# Mutating an antibody Fv against Bradyrhizobium Blr8002

The target is the Blr8002 protein from Bradyrhizobium (possibly one domain of it): MELWMRALIIDPFKKEIREFEIEKSLCAYQAAVGGFIEFAVFIDRRDVLYVADLAKWPERFLVGAQRSYSGCGLVIGTTRDGDAAPAKVSADALRGVVRFP

The starting Fv, numbered sequentially along each chain (H: marks heavy, L: marks light, and unprefixed residues are the target's): VH: QVQLVQSGAEVKKPGESLKISCKGSGYSFTEHWIGWVRQKPGKGLEWVGIIFAGYGKTRYSPSFQGLVTFSADKSSSTAYLQWSSLQASDTAIYYCARTPLPFGEDSFGVWGQGTTVTVSS VL: QSVLTQPPSASGTPGQRVTISCSGGSSIKGISTINWYQQLPATAPKLLIYNYDIRPSGVSDRFSGSKSGTSASLAISGLQSVDEADYFCAAYDTSLKRVLFGGGTKLTVL

Predicted starting complex, target first:
Amino acid sequence: MELWMRALIIDPFKKEIREFEIEKSLCAYQAAVGGFIEFAVFIDRRDVLYVADLAKWPERFLVGAQRSYSGCGLVIGTTRDGDAAPAKVSADALRGVVRFP
Amino acid sequence: QVQLVQSGAEVKKPGESLKISCKGSGYSFTEHWIGWVRQKPGKGLEWVGIIFAGYGKTRYSPSFQGLVTFSADKSSSTAYLQWSSLQASDTAIYYCARTPLPFGEDSFGVWGQGTTVTVSS
Amino acid sequence: QSVLTQPPSASGTPGQRVTISCSGGSSIKGISTINWYQQLPATAPKLLIYNYDIRPSGVSDRFSGSKSGTSASLAISGLQSVDEADYFCAAYDTSLKRVLFGGGTKLTVL
């Protein structure tokens, strides 16, 4: 069992997307988004975006045409049974669907 | 093996209180939401709401807000659904279910067997 | 108020393909996923499909899902008598942060 996995962070404070390795733990996920983690949307079949619950930072990012989120977003993958898995989306592909207003 | 085992059937009268249980095993109880789903006789599924077992954070369906209370006991890995005053319209099967993702809220992958609650005078 | 609309019933004969639709109501704007549950008689629901088209482990590949806008379909190929059940779609609304179930479809295998 791997304790660490590939993830991506969407950082609206720096207006960039970074790849990194994150520990497979609730604590690490919540540290990455800066709060209590909540599900936002599937990026693709197996990659999921998570954000901080009740986030109120003025720094935001958009995914697609209509989905706006405050603060940092964490992108990790899932297995068919919904367990956390390494992210599959490339940073370049994610940049193609993310905008910083 | 991930399992949710619910408490047994209940027969109650209107106005009585009730607390039913859902015991989880085979997974990290404090890292998952537990959802409650009602099914009245011959009817479909209704989302009652969810509780995050680790912190006790809750989200209730508007139809149930103020009518039921969720709680969770980390030491026994048990979630609870509670009424302070049952009505005949509460007669139904109540399911608990766990989200597949540790912090997901969107689907229910593992279900308990259901608790039948009958409220009649 | 949101309504997920399913046909109340569907039928087919063994070996056929049956499709069950699920349409979002006009008041649902934040749908991020649609999931499908099977409920065999006198049993708890079972997750068949999540996020429109993903099958969990242990679910037969005879079950498939698809998406069209805010609508979804469940297809059952190679229909078998054991598929006779109620089928529910459900949506997660990220704006309201709640799950909404469809009314269910009773599938009869003739």

All structures and binding outcomes here are predicted by computation, and none is measured.

## H:K57R + H:L101Y

H:K57 in CDR-H2 touches F36 and forms a salt bridge with D53, while H:L101 in CDR-H3 rests against T78 and G82. What happens when both grow larger?

Predicted binding is weaker, and the starting design remains the incumbent. The mutant cannot be placed reliably. Arginine keeps the charge, so crowding by the tyrosine ring is plausible, though either mutation could be responsible.

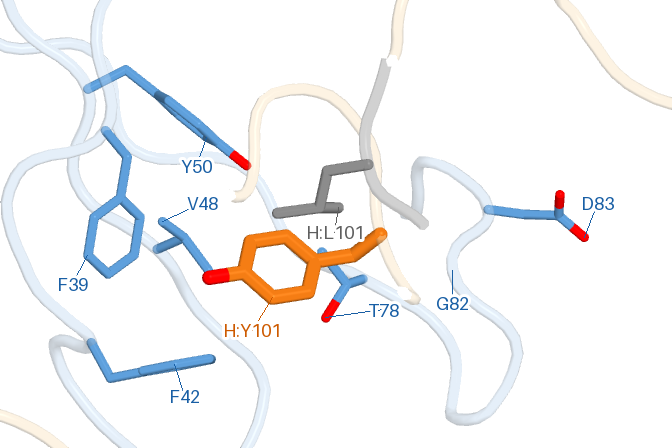
H:L101Y near target F39, F42, V48 and T78, with the old side chain gray, the new one orange and target residues blue. In every panel, a dashed line is a polar contact in that particular model; the text follows the consensus of the predictions, so the two can differ.

## L:Y92F + L:K97G

In CDR-L3, L:Y92 lies against F39, and L:K97 pairs with acidic E38 and D53. How does the Fv fare without the tyrosine's hydroxyl and the lysine's side chain?

The modelled interaction gets weaker, so the incumbent stays. No dependable pose emerges. Phenylalanine preserves the ring but glycine cannot form salt bridges, making the lost charge the likelier cause.

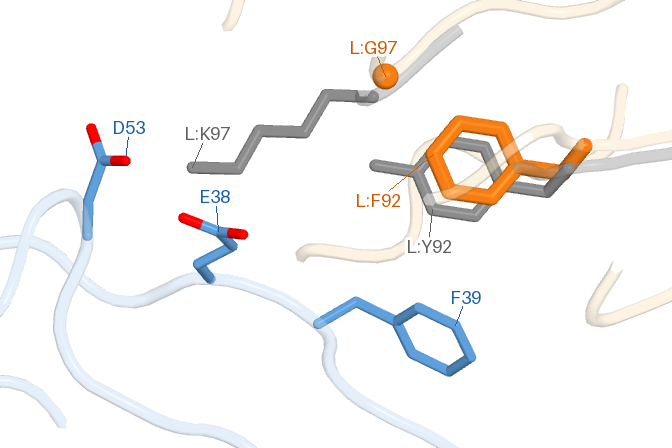
L:Y92F and L:K97G with target E38, F39 and D53.

## H:Y55I + L:I31D

H:Y55 in CDR-H2 hydrogen-bonds to Q30 and touches F36. In CDR-L1, the backbone of L:I31 bonds to R67. What do isoleucine and aspartate do in their places?

Predicted binding is about the same, and neither mutation is kept. H:I55 still reaches F36, and L:D31 touches R67 without forming a salt bridge. Both original hydrogen bonds disappear, suggesting that they are dispensable or that the losses are offset.

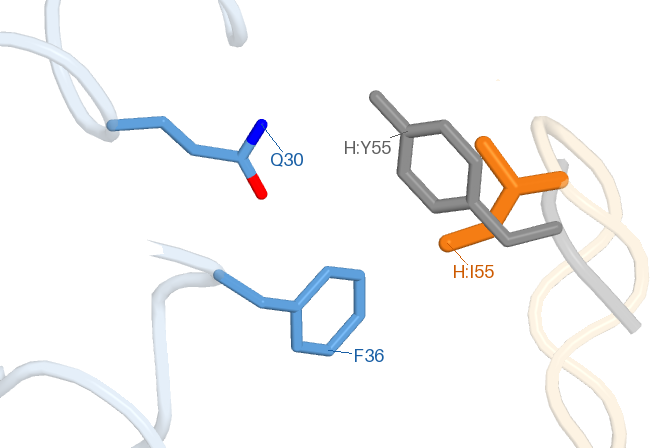
H:Y55I beside target Q30 and F36.

## L:S32G + L:D53Y

L:S32 in CDR-L1 grazes F39, A40, V41 and R67, and L:D53 in CDR-L2 makes a salt bridge with R45. What follows from shrinking the first and making the second aromatic?

Predicted binding is far weaker, and the pair is dropped. The complex has no well-defined arrangement. Tyrosine probably cannot replace the charge pairing with R45, and glycine may also loosen CDR-L1.

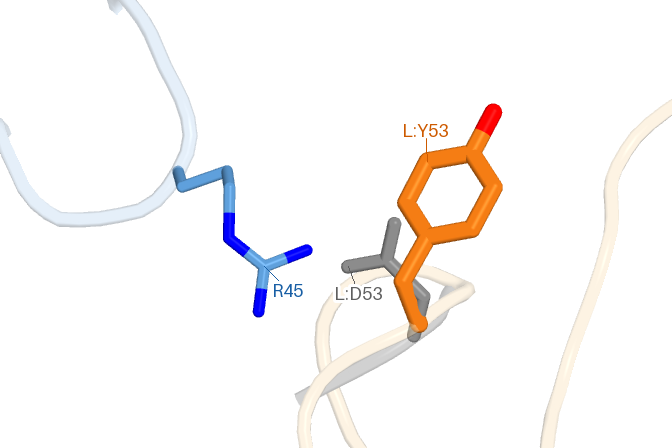
L:D53Y near target R45, with the mutant laid onto the earlier design's pose.

## L:Y50F + L:P56I

Framework residue L:Y50 contacts F42 and R80 and hydrogen-bonds to the backbone of T79 and R80. L:P56 in CDR-L2 brushes R80 and D81. How does this patch respond to the two nonpolar replacements?

The modelled interaction gets much weaker, leaving the incumbent in place. The pose is uncertain. Phenylalanine lacks the hydroxyl that can bond to the target's backbone, and losing proline may relax the loop.

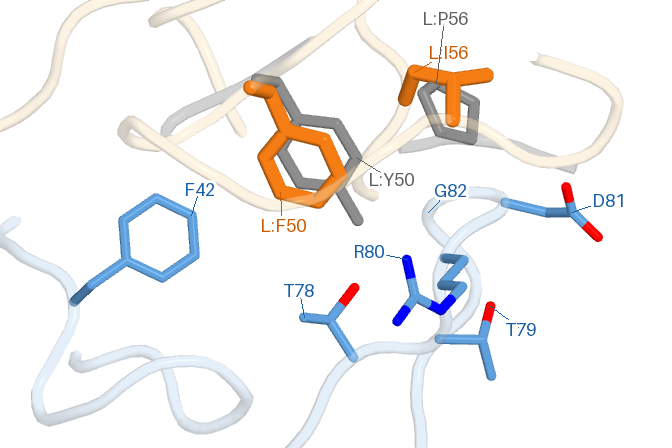
L:Y50F and L:P56I with target F42 and T78 through G82.

## H:Y55W + L:I54L

H:Y55 meets Q30 and F36, while L:I54 in CDR-L2 leans on R45. What is the effect of a larger ring and a differently branched side chain?

This mutant's predicted binding is weaker, and it is set aside. With no trustworthy pose, the cause is unclear. Tryptophan may be too bulky for a site where isoleucine seemed tolerable.

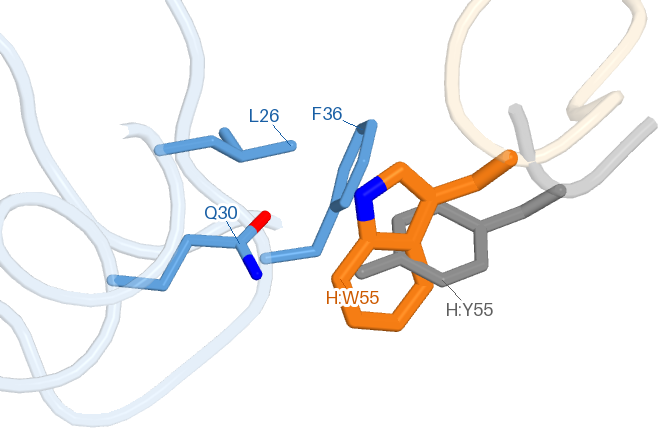
H:Y55W among target L26, Q30 and F36.

## H:P102K + H:F103Y

In CDR-H3, H:P102 only skims G82, while H:F103 sits among L26, Y29, I37 and Y50. What comes of making both more polar?

Predicted binding is stronger, and this mutant becomes the incumbent. The backbone of H:K102 hydrogen-bonds to Y50 and to the backbone of G82. H:Y103 keeps the contacts with helix residues L26 and Y29. Elsewhere, H:E105 bonds to the backbone of F39, and L:T33 touches that residue. Replacing proline frees a backbone NH and may let the loop settle, but neither mutation is tested alone.

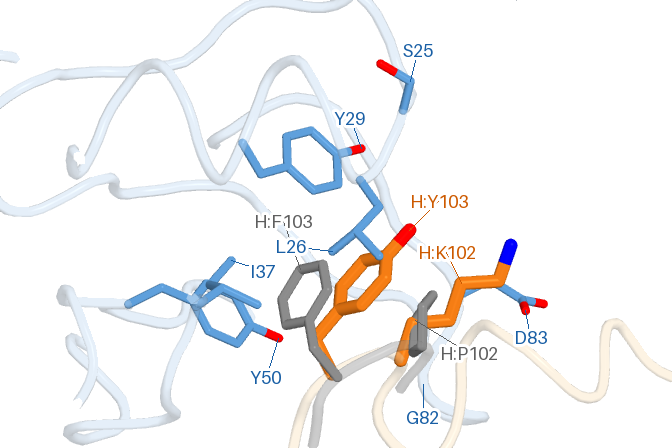
H:P102K and H:F103Y with target L26, Y29, I37, Y50 and G82.

## L:S32R + L:N51K

L:S32 now touches V41, and L:N51 in CDR-L2 lies against F42. How do long, positively charged side chains fare here?

The modelled interaction gets far weaker, and both mutations are discarded. No reliable pose is found. Small polar residues may simply fit better against this hydrophobic strand.

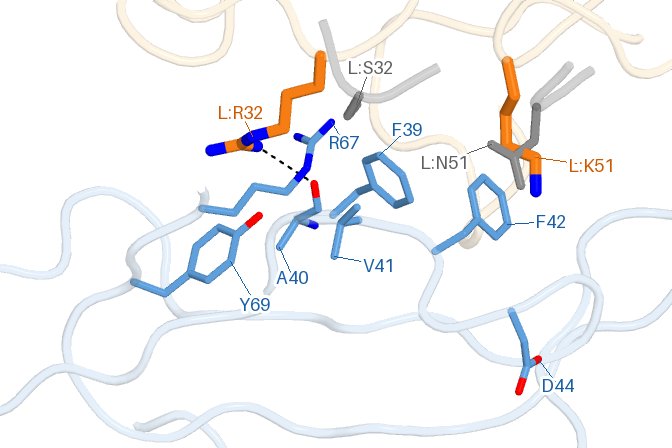
L:S32R and L:N51K near target V41, F42, D44 and R67.

## H:Y103R + L:N51L

H:Y103 rests against L26 and Y29, and L:N51 against F42. What if the first gains a charge and the second turns hydrophobic?

Predicted binding is much weaker, so the incumbent holds. The mutant's placement is unresolved. Arginine probably suits the nonpolar helix face less than either aromatic ring does. Both replacements of L:N51 accompany large losses, so asparagine itself may matter.

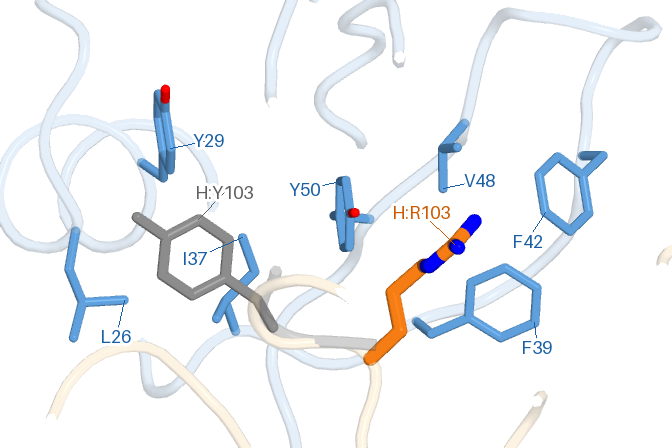
H:Y103R near target L26, Y29, I37 and Y50, with the mutant laid onto the earlier design's pose.

## H:F52M + L:S57A

H:F52 in CDR-H2 touches L26, and L:S57 in CDR-L2 hydrogen-bonds to D81 through its side chain and backbone. What does removing the ring and the hydroxyl do?

The modelled interaction is essentially unchanged, and the incumbent is retained. H:M52 makes no lasting contact, and L:A57 merely brushes R80 and D81. H:Y55 gains a hydrogen bond to the backbone of I37 and H:E105 contacts E38, which may compensate.

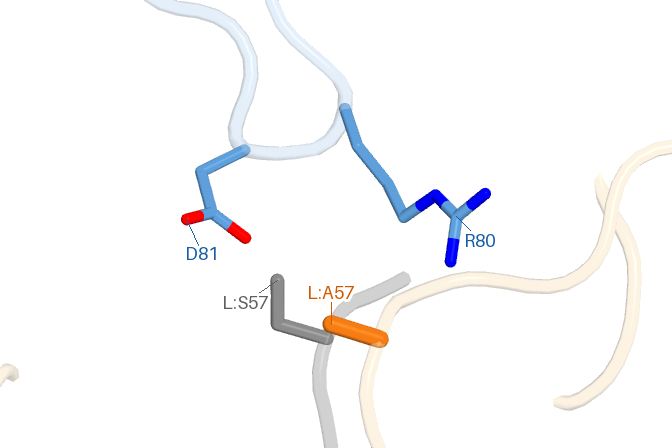
L:S57A beside target R80 and D81.

## H:L101F + H:K102G

In the incumbent, H:L101 nestles among F39, F42, V48, T78 and G82, while the backbone of H:K102 bonds to Y50 and G82. How does CDR-H3 take an added ring beside a glycine?

Predicted binding is weaker, and the mutations are not kept. H:F101 contacts Y29 instead of leucine's pocket, and H:G102 only grazes Y50. H:E105 and H:D106 lose their hold on F39, despite added contacts from H:Y55 and L:Y50. The loop seems to shift, perhaps because the ring fits poorly or glycine adds flexibility.

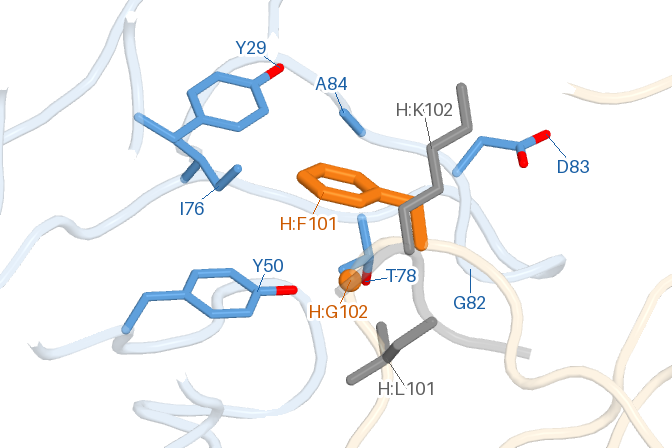
H:L101F and H:K102G with target Y29, Y50, T78 and G82.

## H:Y55R + H:L101E

H:Y55 now lies against L26 and F36, and H:L101 occupies the pocket lined by F39, F42 and V48. What happens when both become charged?

The modelled interaction gets far weaker, and the incumbent stands. No convincing pose results. Burying glutamate among hydrophobic residues is probably costly, and arginine may be too long for its site.

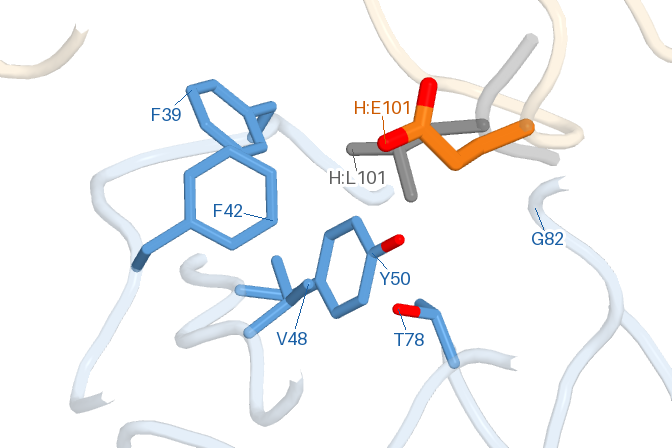
H:L101E among target F39, F42, V48 and T78.

## H:E105Y + L:D53L

H:E105 in CDR-H3 bonds to the backbone of F39 but sits near the like charge of E38. L:D53 pairs with R45. What is the net effect of removing both acids?

Predicted binding is far weaker, and this pair is also dropped. The pose cannot be trusted. Any relief of repulsion is apparently outweighed. As with L:D53Y, the lost salt bridge is a suspect, although H:E105's hydrogen bond may count too.

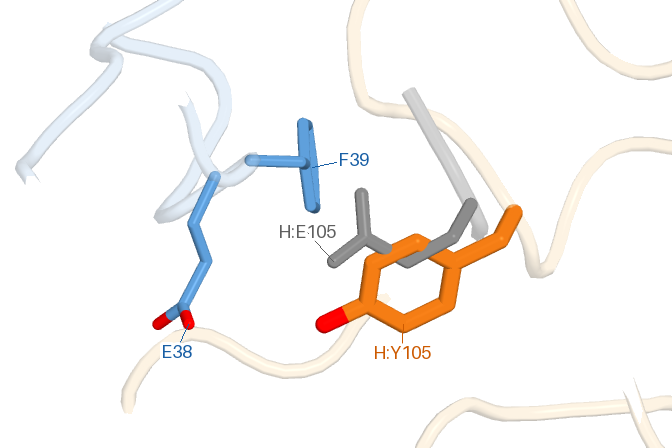
H:E105Y near target E38 and F39, with the mutant laid onto the earlier design's pose.

## H:Y55Q + H:P100L

H:Y55 touches L26 and F36, while H:P100 in CDR-H3 makes only glancing contact with D81 and G82. What do glutamine and leucine bring?

The modelled interaction gets far stronger, making this mutant the new incumbent. H:Q55 keeps tyrosine's partners, and H:L100 presses against D81 and G82. L:Y50 and L:S57 gain contacts with R80, while the backbone bonds from H:K102 to G82 and from L:R55 to R80 disappear. Leucine may fill space beside this target loop, but the gain cannot be assigned to either mutation alone.

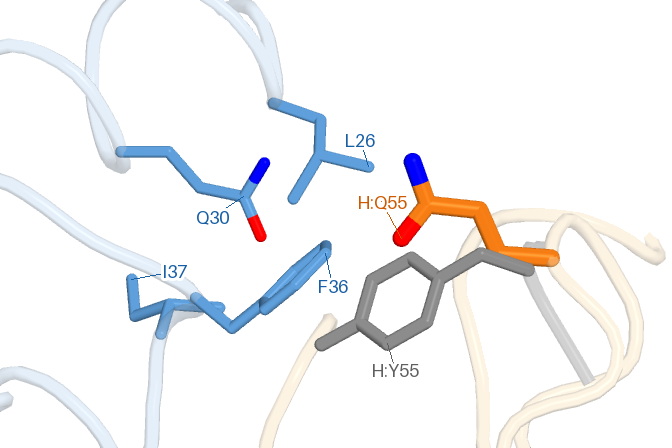
H:Y55Q with target L26, Q30, F36 and I37.

## H:G104S + L:K97R

H:G104 in CDR-H3 lightly touches F39 and Y50, and L:K97 bridges E38 and D53. What does slightly enlarging each do?

Predicted binding hardly changes, so the incumbent stays. H:S104 remains a marginal contact, while L:R97 keeps the D53 bridge and touches L54 in place of E38. H:K57 and H:R59 lose bridges to D53 and E38 respectively, and H:L101 leaves F39. Gains by H:W33, H:Q55 and L:Y50 may balance these losses. Unlike glycine, arginine preserves the charge this site seems to need.

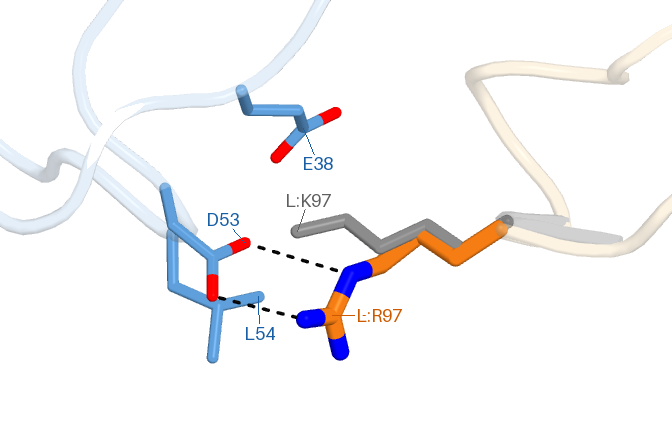
L:K97R with target E38, D53 and L54.

## The overall best design

The best design carries H:Y55Q + H:P100L + H:P102K + H:F103Y. Its modelled interface is confident, and its predicted binding is far stronger than the starting Fv's.

Its sequence is: VH: QVQLVQSGAEVKKPGESLKISCKGSGYSFTEHWIGWVRQKPGKGLEWVGIIFAGQGKTRYSPSFQGLVTFSADKSSSTAYLQWSSLQASDTAIYYCARTLLKYGEDSFGVWGQGTTVTVSS VL: QSVLTQPPSASGTPGQRVTISCSGGSSIKGISTINWYQQLPATAPKLLIYNYDIRPSGVSDRFSGSKSGTSASLAISGLQSVDEADYFCAAYDTSLKRVLFGGGTKLTVL

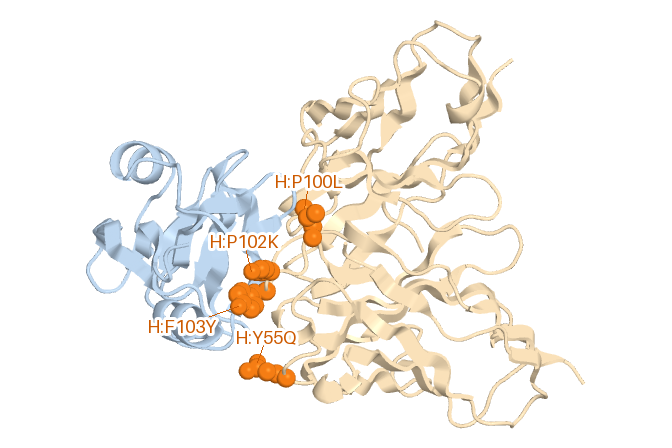
The whole final complex, with the target pale blue, the binder pale orange and side chains that differ from the start as orange spheres.

## What this target wants

Because every mutation is tested in a pair, preferences at single positions are inferences. The predictions favor a CDR-H3 with leucine at H:101 in the F39, F42 and V48 pocket, and an aromatic ring at H:103 against L26 and Y29. They also favor leucine at H:100 beside D81 and G82, lysine at H:102 with its backbone bonded to Y50, and a modest, uncharged side chain such as glutamine at H:55.

Around this core, they favor complementary charges: basic H:K57, H:R59 and L:K97 facing the E38 and D53 patch, and acidic L:D53 facing R45. L:Y50 and H:E105 supply hydrogen bonds to the target's backbone, and small polar L:S32 and L:N51 suit V41 and F42.

The predictions argue against rings or charge at H:101, arginine at H:103, tryptophan or arginine at H:55, and removing the charge of L:D53 or L:K97 or the hydroxyl of L:Y50.